User: The target is a bacterial DUF433 domain-containing protein: MKVRKRTELGQYIVADPDICHGQLTFKGTRIMVKSVLYYVAKDKDWDWIAQEYDGSVKREAIAEAVALANDALLEKMGEQRRAA
The starting antibody Fv, numbered sequentially along each chain, is: VH: DVQLQESGPSLVKPSQTLSLTCSVTGDSITKYFWSWIRKFPGNRLEYMGFVSYNGSTNYNPSLKSRISITRDTSKNQYYLDLNSVTTEDTATYYCANLQRSYWGQGTLVTVSA VL: DIVLTQSPATLSVTPGNSVSLSCRASQSILERLHWYQQKSHESPRLLIKYASTLMSGIPSRFSGSGSGTDFTLSINSVETEDFGMYFCQQRLEDPYTFGGGTKLEIK

Co-folded model of the target and the binder:
Amino acid sequence: MKVRKRTELGQYIVADPDICHGQLTFKGTRIMVKSVLYYVAKDKDWDWIAQEYDGSVKREAIAEAVALANDALLEKMGEQRRAA
Amino acid sequence: DVQLQESGPSLVKPSQTLSLTCSVTGDSITKYFWSWIRKFPGNRLEYMGFVSYNGSTNYNPSLKSRISITRDTSKNQYYLDLNSVTTEDTATYYCANLQRSYWGQGTLVTVSA
Amino acid sequence: DIVLTQSPATLSVTPGNSVSLSCRASQSILERLHWYQQKSHESPRLLIKYASTLMSGIPSRFSGSGSGTDFTLSINSVETEDFGMYFCQQRLEDPYTFGGGTKLEIK
Repeated sequence: MKVRKRTELGQYIVADPDICHGQLTFKGTRIMVKSVLYYVAKDKDWDWIAQEYDGSVKREAIAEAVALANDALLEKMGEQRRAA
Repeated sequence: DVQLQESGPSLVKPSQTLSLTCSVTGDSITKYFWSWIRKFPGNRLEYMGFVSYNGSTNYNPSLKSRISITRDTSKNQYYLDLNSVTTEDTATYYCANLQRSYWGQGTLVTVSA
Repeated sequence: DIVLTQSPATLSVTPGNSVSLSCRASQSILERLHWYQQKSHESPRLLIKYASTLMSGIPSRFSGSGSGTDFTLSINSVETEDFGMYFCQQRLEDPYTFGGGTKLEIK
């Protein structure tokens, strides 16, 4: 996702054009949401992920990332239905 | 004021086991990831592996048949055992917590007949 | 294994001038690139984590940029204490790997 201005997507996640070219990051960091979701997909438990990032990515932030991914999937399904 | 300190022999003969101890003060080894890294002559760094907050281990596949990383939480120490060493294992060995940037001072281990 | 290629191998600079050090990954490592400084007879010191996050206590003349495969460490107005070795490290995929290093030396 690429934006022209800082957009907060939740309590922990932001898209800021000045950070990582506007990709989704965790607030106050330059850690990309996609790298955390990469680890979730690699079957790393959330304690492992939190320890790896030394507390910069809380379990609640991981949960928010997963919830946002689910919302994006549901929105895509809604767009496909409307286009059909 | 977290400190890591390597200890062990500085000279090991080929085919023997290289054994080092990392003593950790100021933080508990039941948190984070506790690694061994070595620096070869010529400035090449190699990640060897870690023991984690729950005792699980991860090893560089290039070393997996020869390496063991263990810990003693009551002493707040963790250990490196590298079996069947050759002169190519001569290096400066560091214990480290990479996430927090805690490093020991490093210890040179020479493998020589 | 993910190969990190650092260039140049040696960089000679007069104090006060600015420099950039390159690290290129053999495949995308996202932002999971870290920069270390190692001076003679010292342990490595983490300068930058996650490509661009400056560690506490590191002077603001240090900065990092990049993502994917191409990364840069920049030092504005090099000071005499900055001379030494600089290494990049990836921690996305096992085994973690380091670059071959760039030696920063006085011109």

Advisor: All structures and binding outcomes here are computer predictions, not measurements.

User: How do heavy Y32->R and light L30->F affect recognition of the target?

Advisor: Predicted recognition improves. In CDR-H1, Y32's backbone hydrogen bond to target Q51 gives way to a salt bridge from R32 to target D54, while heavy K31 now bonds to Q51. In CDR-L1, L30 touches only target S35, whereas the larger F30 also reaches K34 and Y38. Either change could explain the gain, and both are kept.

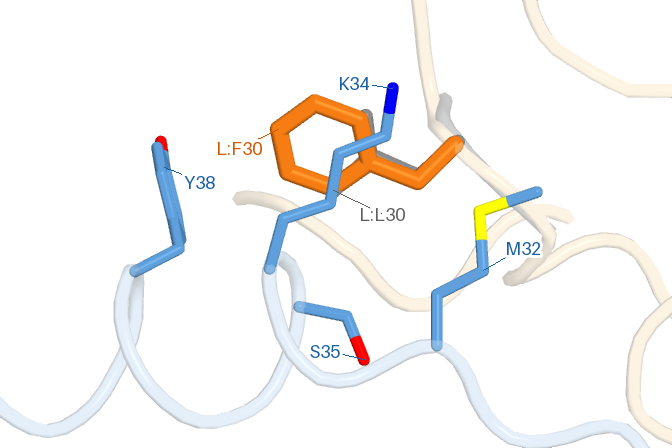
Light L30->F beside target M32, K34, S35 and Y38, with the old side chain gray, the new one orange and the target blue. In every panel, a dashed line is a polar contact in that particular model; the description keeps to bonds found in a majority of the models.

User: Are heavy Q99->N and R100->K tolerated without loss of predicted affinity?

Advisor: No, predicted affinity falls. In CDR-H3, Q99 hydrogen-bonds to target E52 and R100 pairs with target D54. The mutant has no reliable pose, but its shorter amide and different cationic group may fit these acids less well.

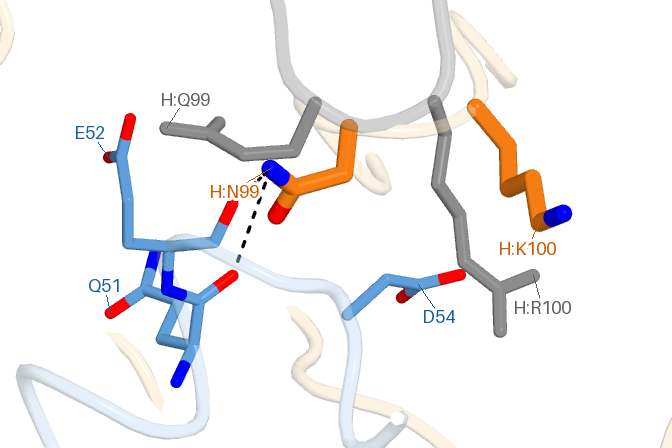
Heavy Q99->N and R100->K near target Q51, E52 and D54.

User: Is light F30->L with R91->N an upgrade?

Advisor: No, it is a large predicted downgrade. It removes the ring lying against target K34, S35 and Y38, and the CDR-L3 arginine that forms a salt bridge with target E52. The model cannot place the mutant with confidence, and either loss may contribute.

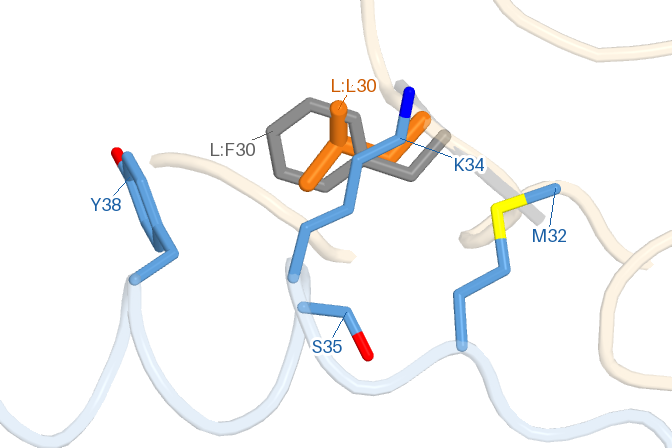
Light F30->L near target M32, K34, S35 and Y38.

User: Which direction does computed affinity move with heavy F50->Q and light D94->N?

Advisor: Upward, in the prediction. Heavy F50, in CDR-H2, only grazes target W48, and Q50 makes no lasting contact. Neither does light 94 in CDR-L3, before or after. The contacts don't explain the gain, but both changes carry forward.

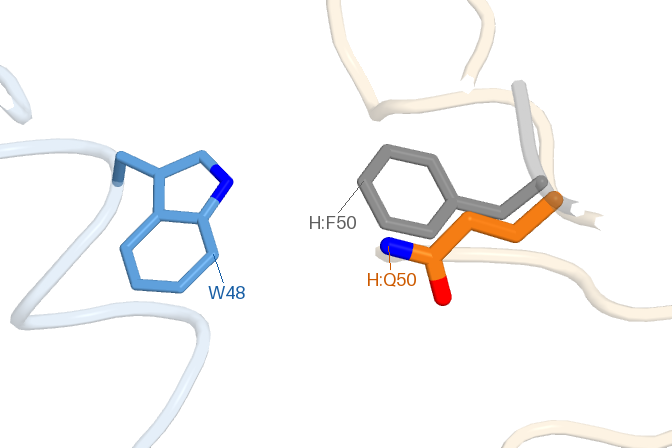
Heavy F50->Q near target W48.

User: Against the best design so far, would light E31->W and R32->V be expected to raise or lower binding?

Advisor: They are predicted to lower it, by a lot. E31 hydrogen-bonds to target S35 and the backbone of target M32, while R32 bonds to target Y39 and Y53 and pairs with E52. No dependable pose emerges. A bulky ring and a short, branched side chain probably cannot replace this polar network.

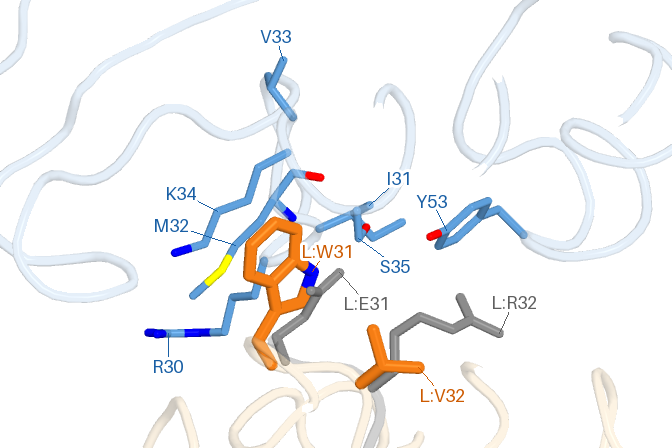
Light E31->W and R32->V, laid onto the earlier pose, near target R30 through S35 and Y53.

User: What do heavy K31->S, heavy Q50->F and light R32->M do to recognition?

Advisor: Recognition is predicted to improve, and the pose shifts. Light M32 gives up arginine's polar bonds and lies against target S35, Y38 and Y39, an aromatic patch that plausibly suits a flexible, nonpolar side chain. The restored heavy F50 now rests on target W48, and heavy S31 retains the backbone bond to target Q51. Heavy F33 and Y53 move toward target D45. No single change can be credited, and all three stay.

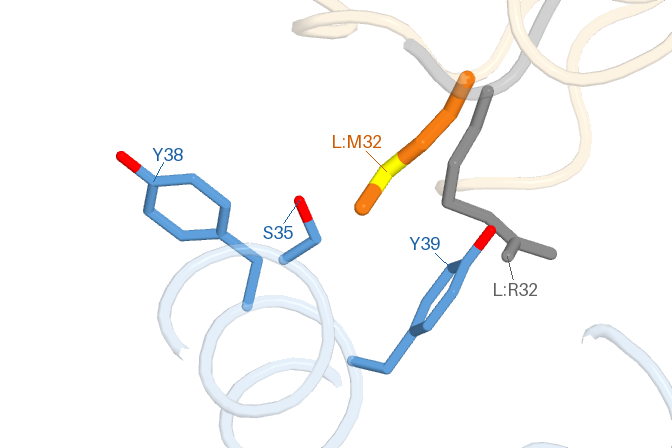
Light R32->M, with the old binder laid onto the new pose, beside target S35, Y38 and Y39.

User: Does modelled affinity survive heavy R32->F and Q99->F?

Advisor: No, predicted affinity drops sharply. R32 now only brushes target Q51, but Q99 nestles among target W48, Q51 and E52, hydrogen-bonding to the W48 backbone and to E52. The mutant's pose is uncertain. Phenylalanine cannot make those bonds, so position 99 is the likelier cause.

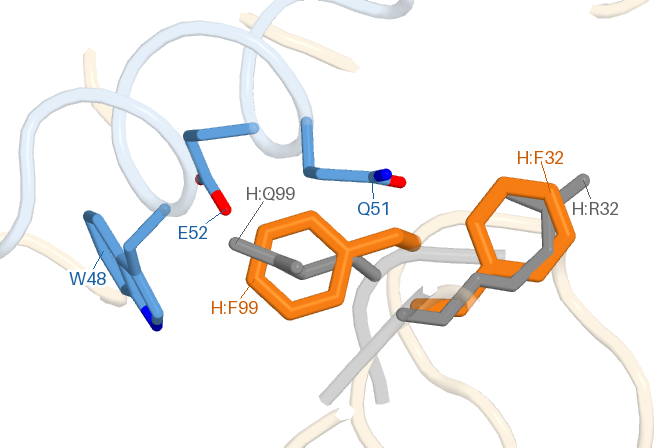
Heavy Q99->F and R32->F near target W48, Q51 and E52.

User: Is heavy F50->M an upgrade?

Advisor: No, the model makes it a large downgrade. F50 sits against target W48, which methionine hardly reaches. The pose shifts, with heavy F33 and Y53 leaving target D47. Since glutamine was acceptable here in the earlier pose, the ring seems to matter specifically for the newer one.

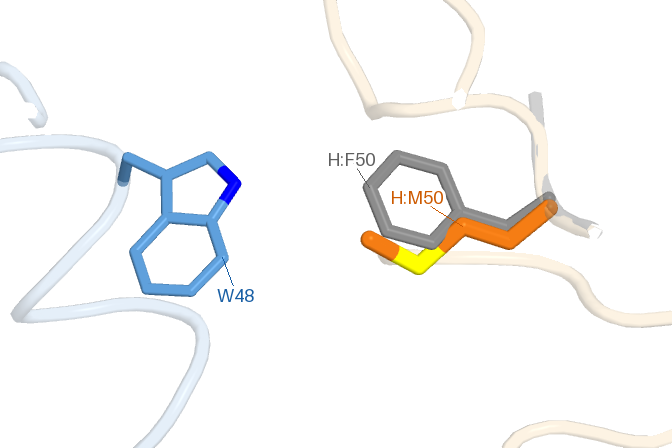
Heavy F50->M, with the old binder laid onto the new pose, near target W48.

User: Where does predicted affinity go with light Y50->D and R91->Y?

Advisor: Steeply downward, as modelled. Y50, in CDR-L2, contacts target Y39, E52 and Y53, while R91 lies on target W48 and pairs with E52. There is no trustworthy new pose, but removing a positive charge and adding a negative one near E52 is plausibly unfavorable.

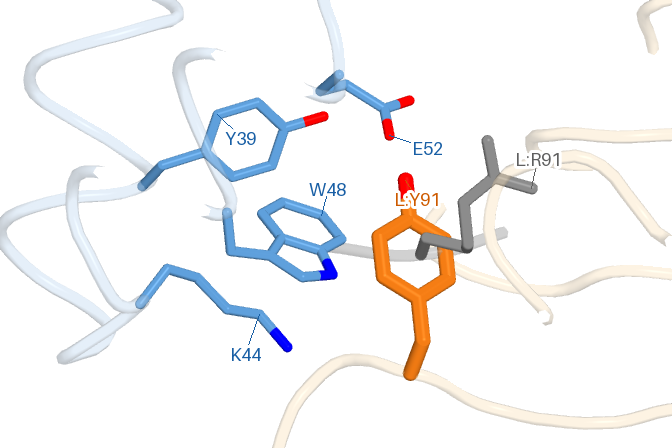
Light R91->Y near target Y39, K44, W48 and E52.

User: Would light Y50->F be expected to raise or lower binding?

Advisor: Raise it, the prediction suggests. Without the hydroxyl, the hydrogen bonds to target Y39 and E52 disappear, and the ring settles against target E52 and Y53. Light R91 also loses its backbone bond to target K44. Perhaps the hydroxyl's bonds do not repay the cost of burying it. This becomes the best design so far.

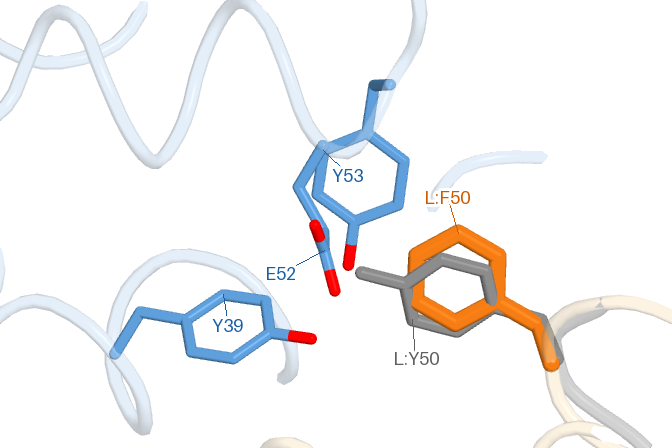
Light Y50->F beside target Y39, E52 and Y53.

User: How does recognition respond to heavy S31->T, heavy Y53->K and light Y96->V?

Advisor: Predicted recognition looks essentially the same. T31 keeps the backbone bond to target Q51. In CDR-H2, K53 trades tyrosine's hydrogen bonds to target D45 and D47 for a salt bridge with D47. In CDR-L3, V96 loses tyrosine's contacts with target K44 and W48, though light R91 regains its K44 bond. Gains and losses may cancel, and the changes are not kept.

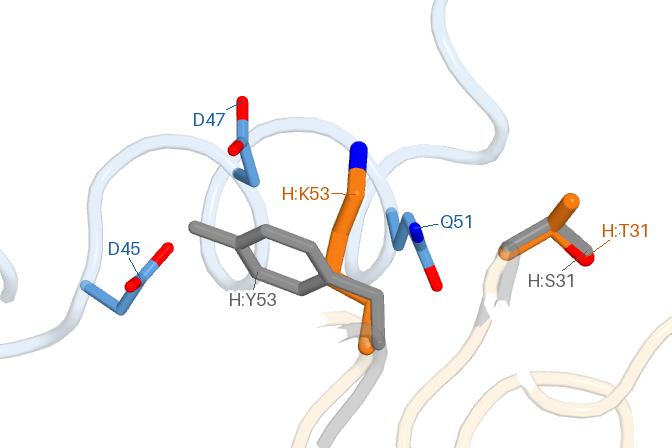
Heavy Y53->K and S31->T near target D45, D47 and Q51.

User: Are heavy F50->L and light F50->Y tolerated?

Advisor: No, much of the predicted affinity is lost. Heavy L50 lets go of target W48, and light Y50 touches target I31 and Y53 instead of E52 and Y53. The pose shifts, and heavy Y53 loses its bonds to target D45 and D47. This echoes the single mutants, which favor phenylalanine at both positions.

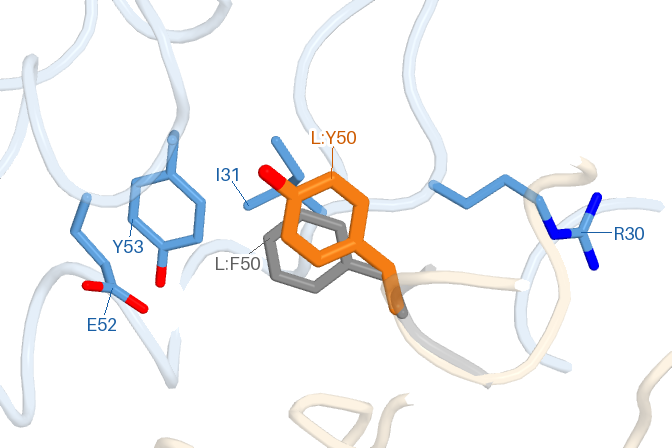
Light F50->Y, with the old binder laid onto the new pose, near target R30, I31, E52 and Y53.

User: Is light M32->W with R91->H an upgrade?

Advisor: No, a predicted downgrade. W32 keeps methionine's contacts and adds hydrogen bonds to target Y39 and Y53. H91 hydrogen-bonds to target E52 in place of the salt bridge, and both it and light Y96 lose touch with target W48. Those losses may outweigh the added bonds.

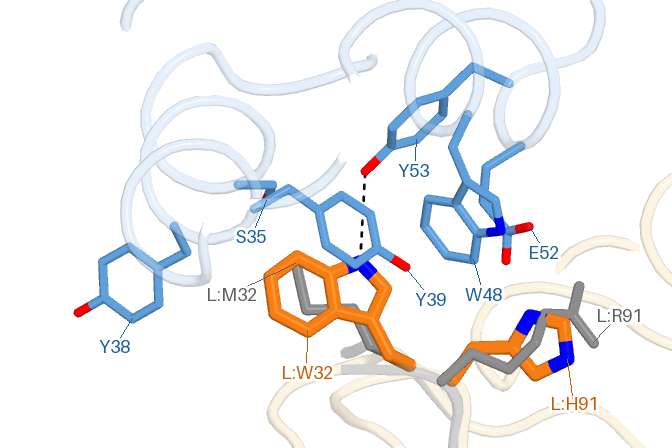
Light M32->W and R91->H among target S35, Y38, Y39, W48, E52 and Y53.

User: Which way does computed affinity move with heavy F33->L, light F30->W and light F50->I?

Advisor: Far downward, by prediction. Heavy F33 spans target D47, W48 and Q51, while leucine reaches only W48, and heavy Q99 loses its hold on W48. Light I50 keeps target Y53 but not E52. Light W30 extends from target Y38 to K34 and S35, apparently too little to offset the two missing rings.

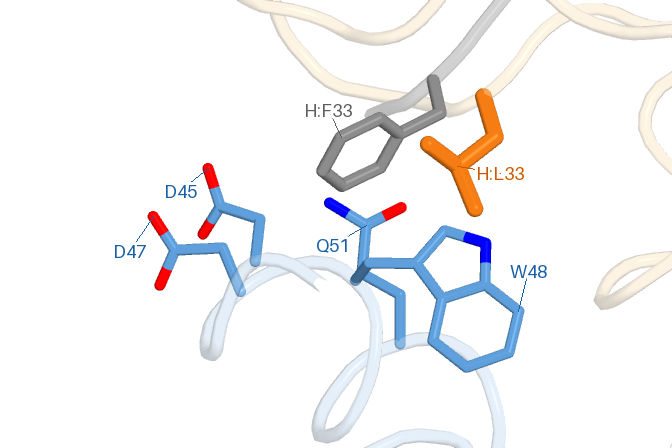
Heavy F33->L near target D45, D47, W48 and Q51.

User: Are heavy R32->K, light F50->L and light L92->I predicted to raise or lower binding?

Advisor: They are expected to lower it. Heavy K32, like arginine, just skims target Q51. Light L50 holds target Y53 but loses E52. In CDR-L3, I92 keeps the backbone bond to target K44 but moves from Y39 and K42 to Y38, which light M32 no longer touches. Poorer light-chain packing is the probable cause.

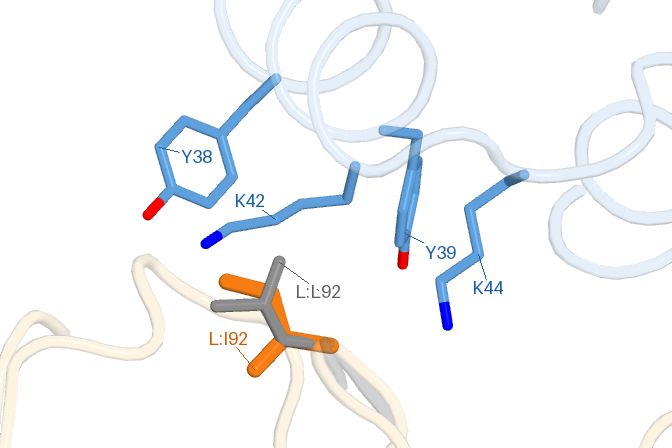
Light L92->I near target Y38, Y39, K42 and K44.

User: What happens to recognition with heavy F33->W, heavy R100->T and light F30->H?

Advisor: It looks about the same in the prediction. W33 keeps phenylalanine's contacts and adds target D45, and H30 still lies on target Y38. T100 gives up the salt bridge to target D54, heavy F50 leaves target W48, and heavy Y53 loosens its hold on target D45 and D47. The larger ring may compensate. The best design so far stands.

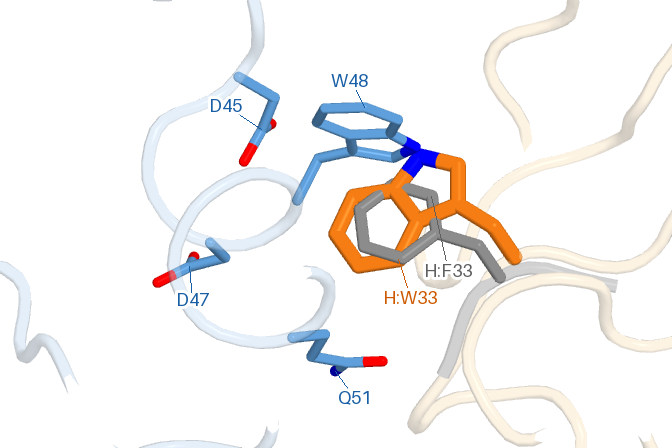
Heavy F33->W beside target D45, D47, W48 and Q51.

User: Which design is best overall, and what does this target want?

Advisor: The best carries heavy K31->S and Y32->R with light L30->F, R32->M, Y50->F and D94->N. It has a confidently modelled interface and is predicted to bind far better than the start: VH: DVQLQESGPSLVKPSQTLSLTCSVTGDSITSRFWSWIRKFPGNRLEYMGFVSYNGSTNYNPSLKSRISITRDTSKNQYYLDLNSVTTEDTATYYCANLQRSYWGQGTLVTVSA VL: DIVLTQSPATLSVTPGNSVSLSCRASQSIFEMLHWYQQKSHESPRLLIKFASTLMSGIPSRFSGSGSGTDFTLSINSVETEDFGMYFCQQRLENPYTFGGGTKLEIK

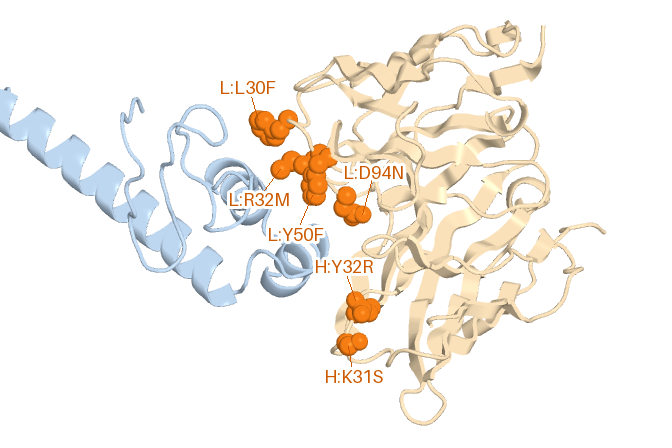
The final complex, with the target pale blue, the binder pale orange and side chains that differ from the start as orange spheres.

The predictions favor aromatic rings around target W48, with phenylalanine at heavy 50 and phenylalanine or perhaps tryptophan at heavy 33. Against the target's Y38, Y39 and Y53, they favor a ring at light 30, methionine at light 32, leucine at light 92 and phenylalanine rather than tyrosine at light 50. Target E52 appears to want glutamine at heavy 99 and arginine at light 91, and light E31 supplies a hydrogen bond to target S35.

Heavy 31, 53 and 100 and light 96 look more forgiving. The predictions disfavor aliphatic replacements for the rings at heavy 33, heavy 50 and light 50, and the loss of E52's partners. Only the preferences at heavy 50 and light 50 rest on single changes; the others are inferred from combinations.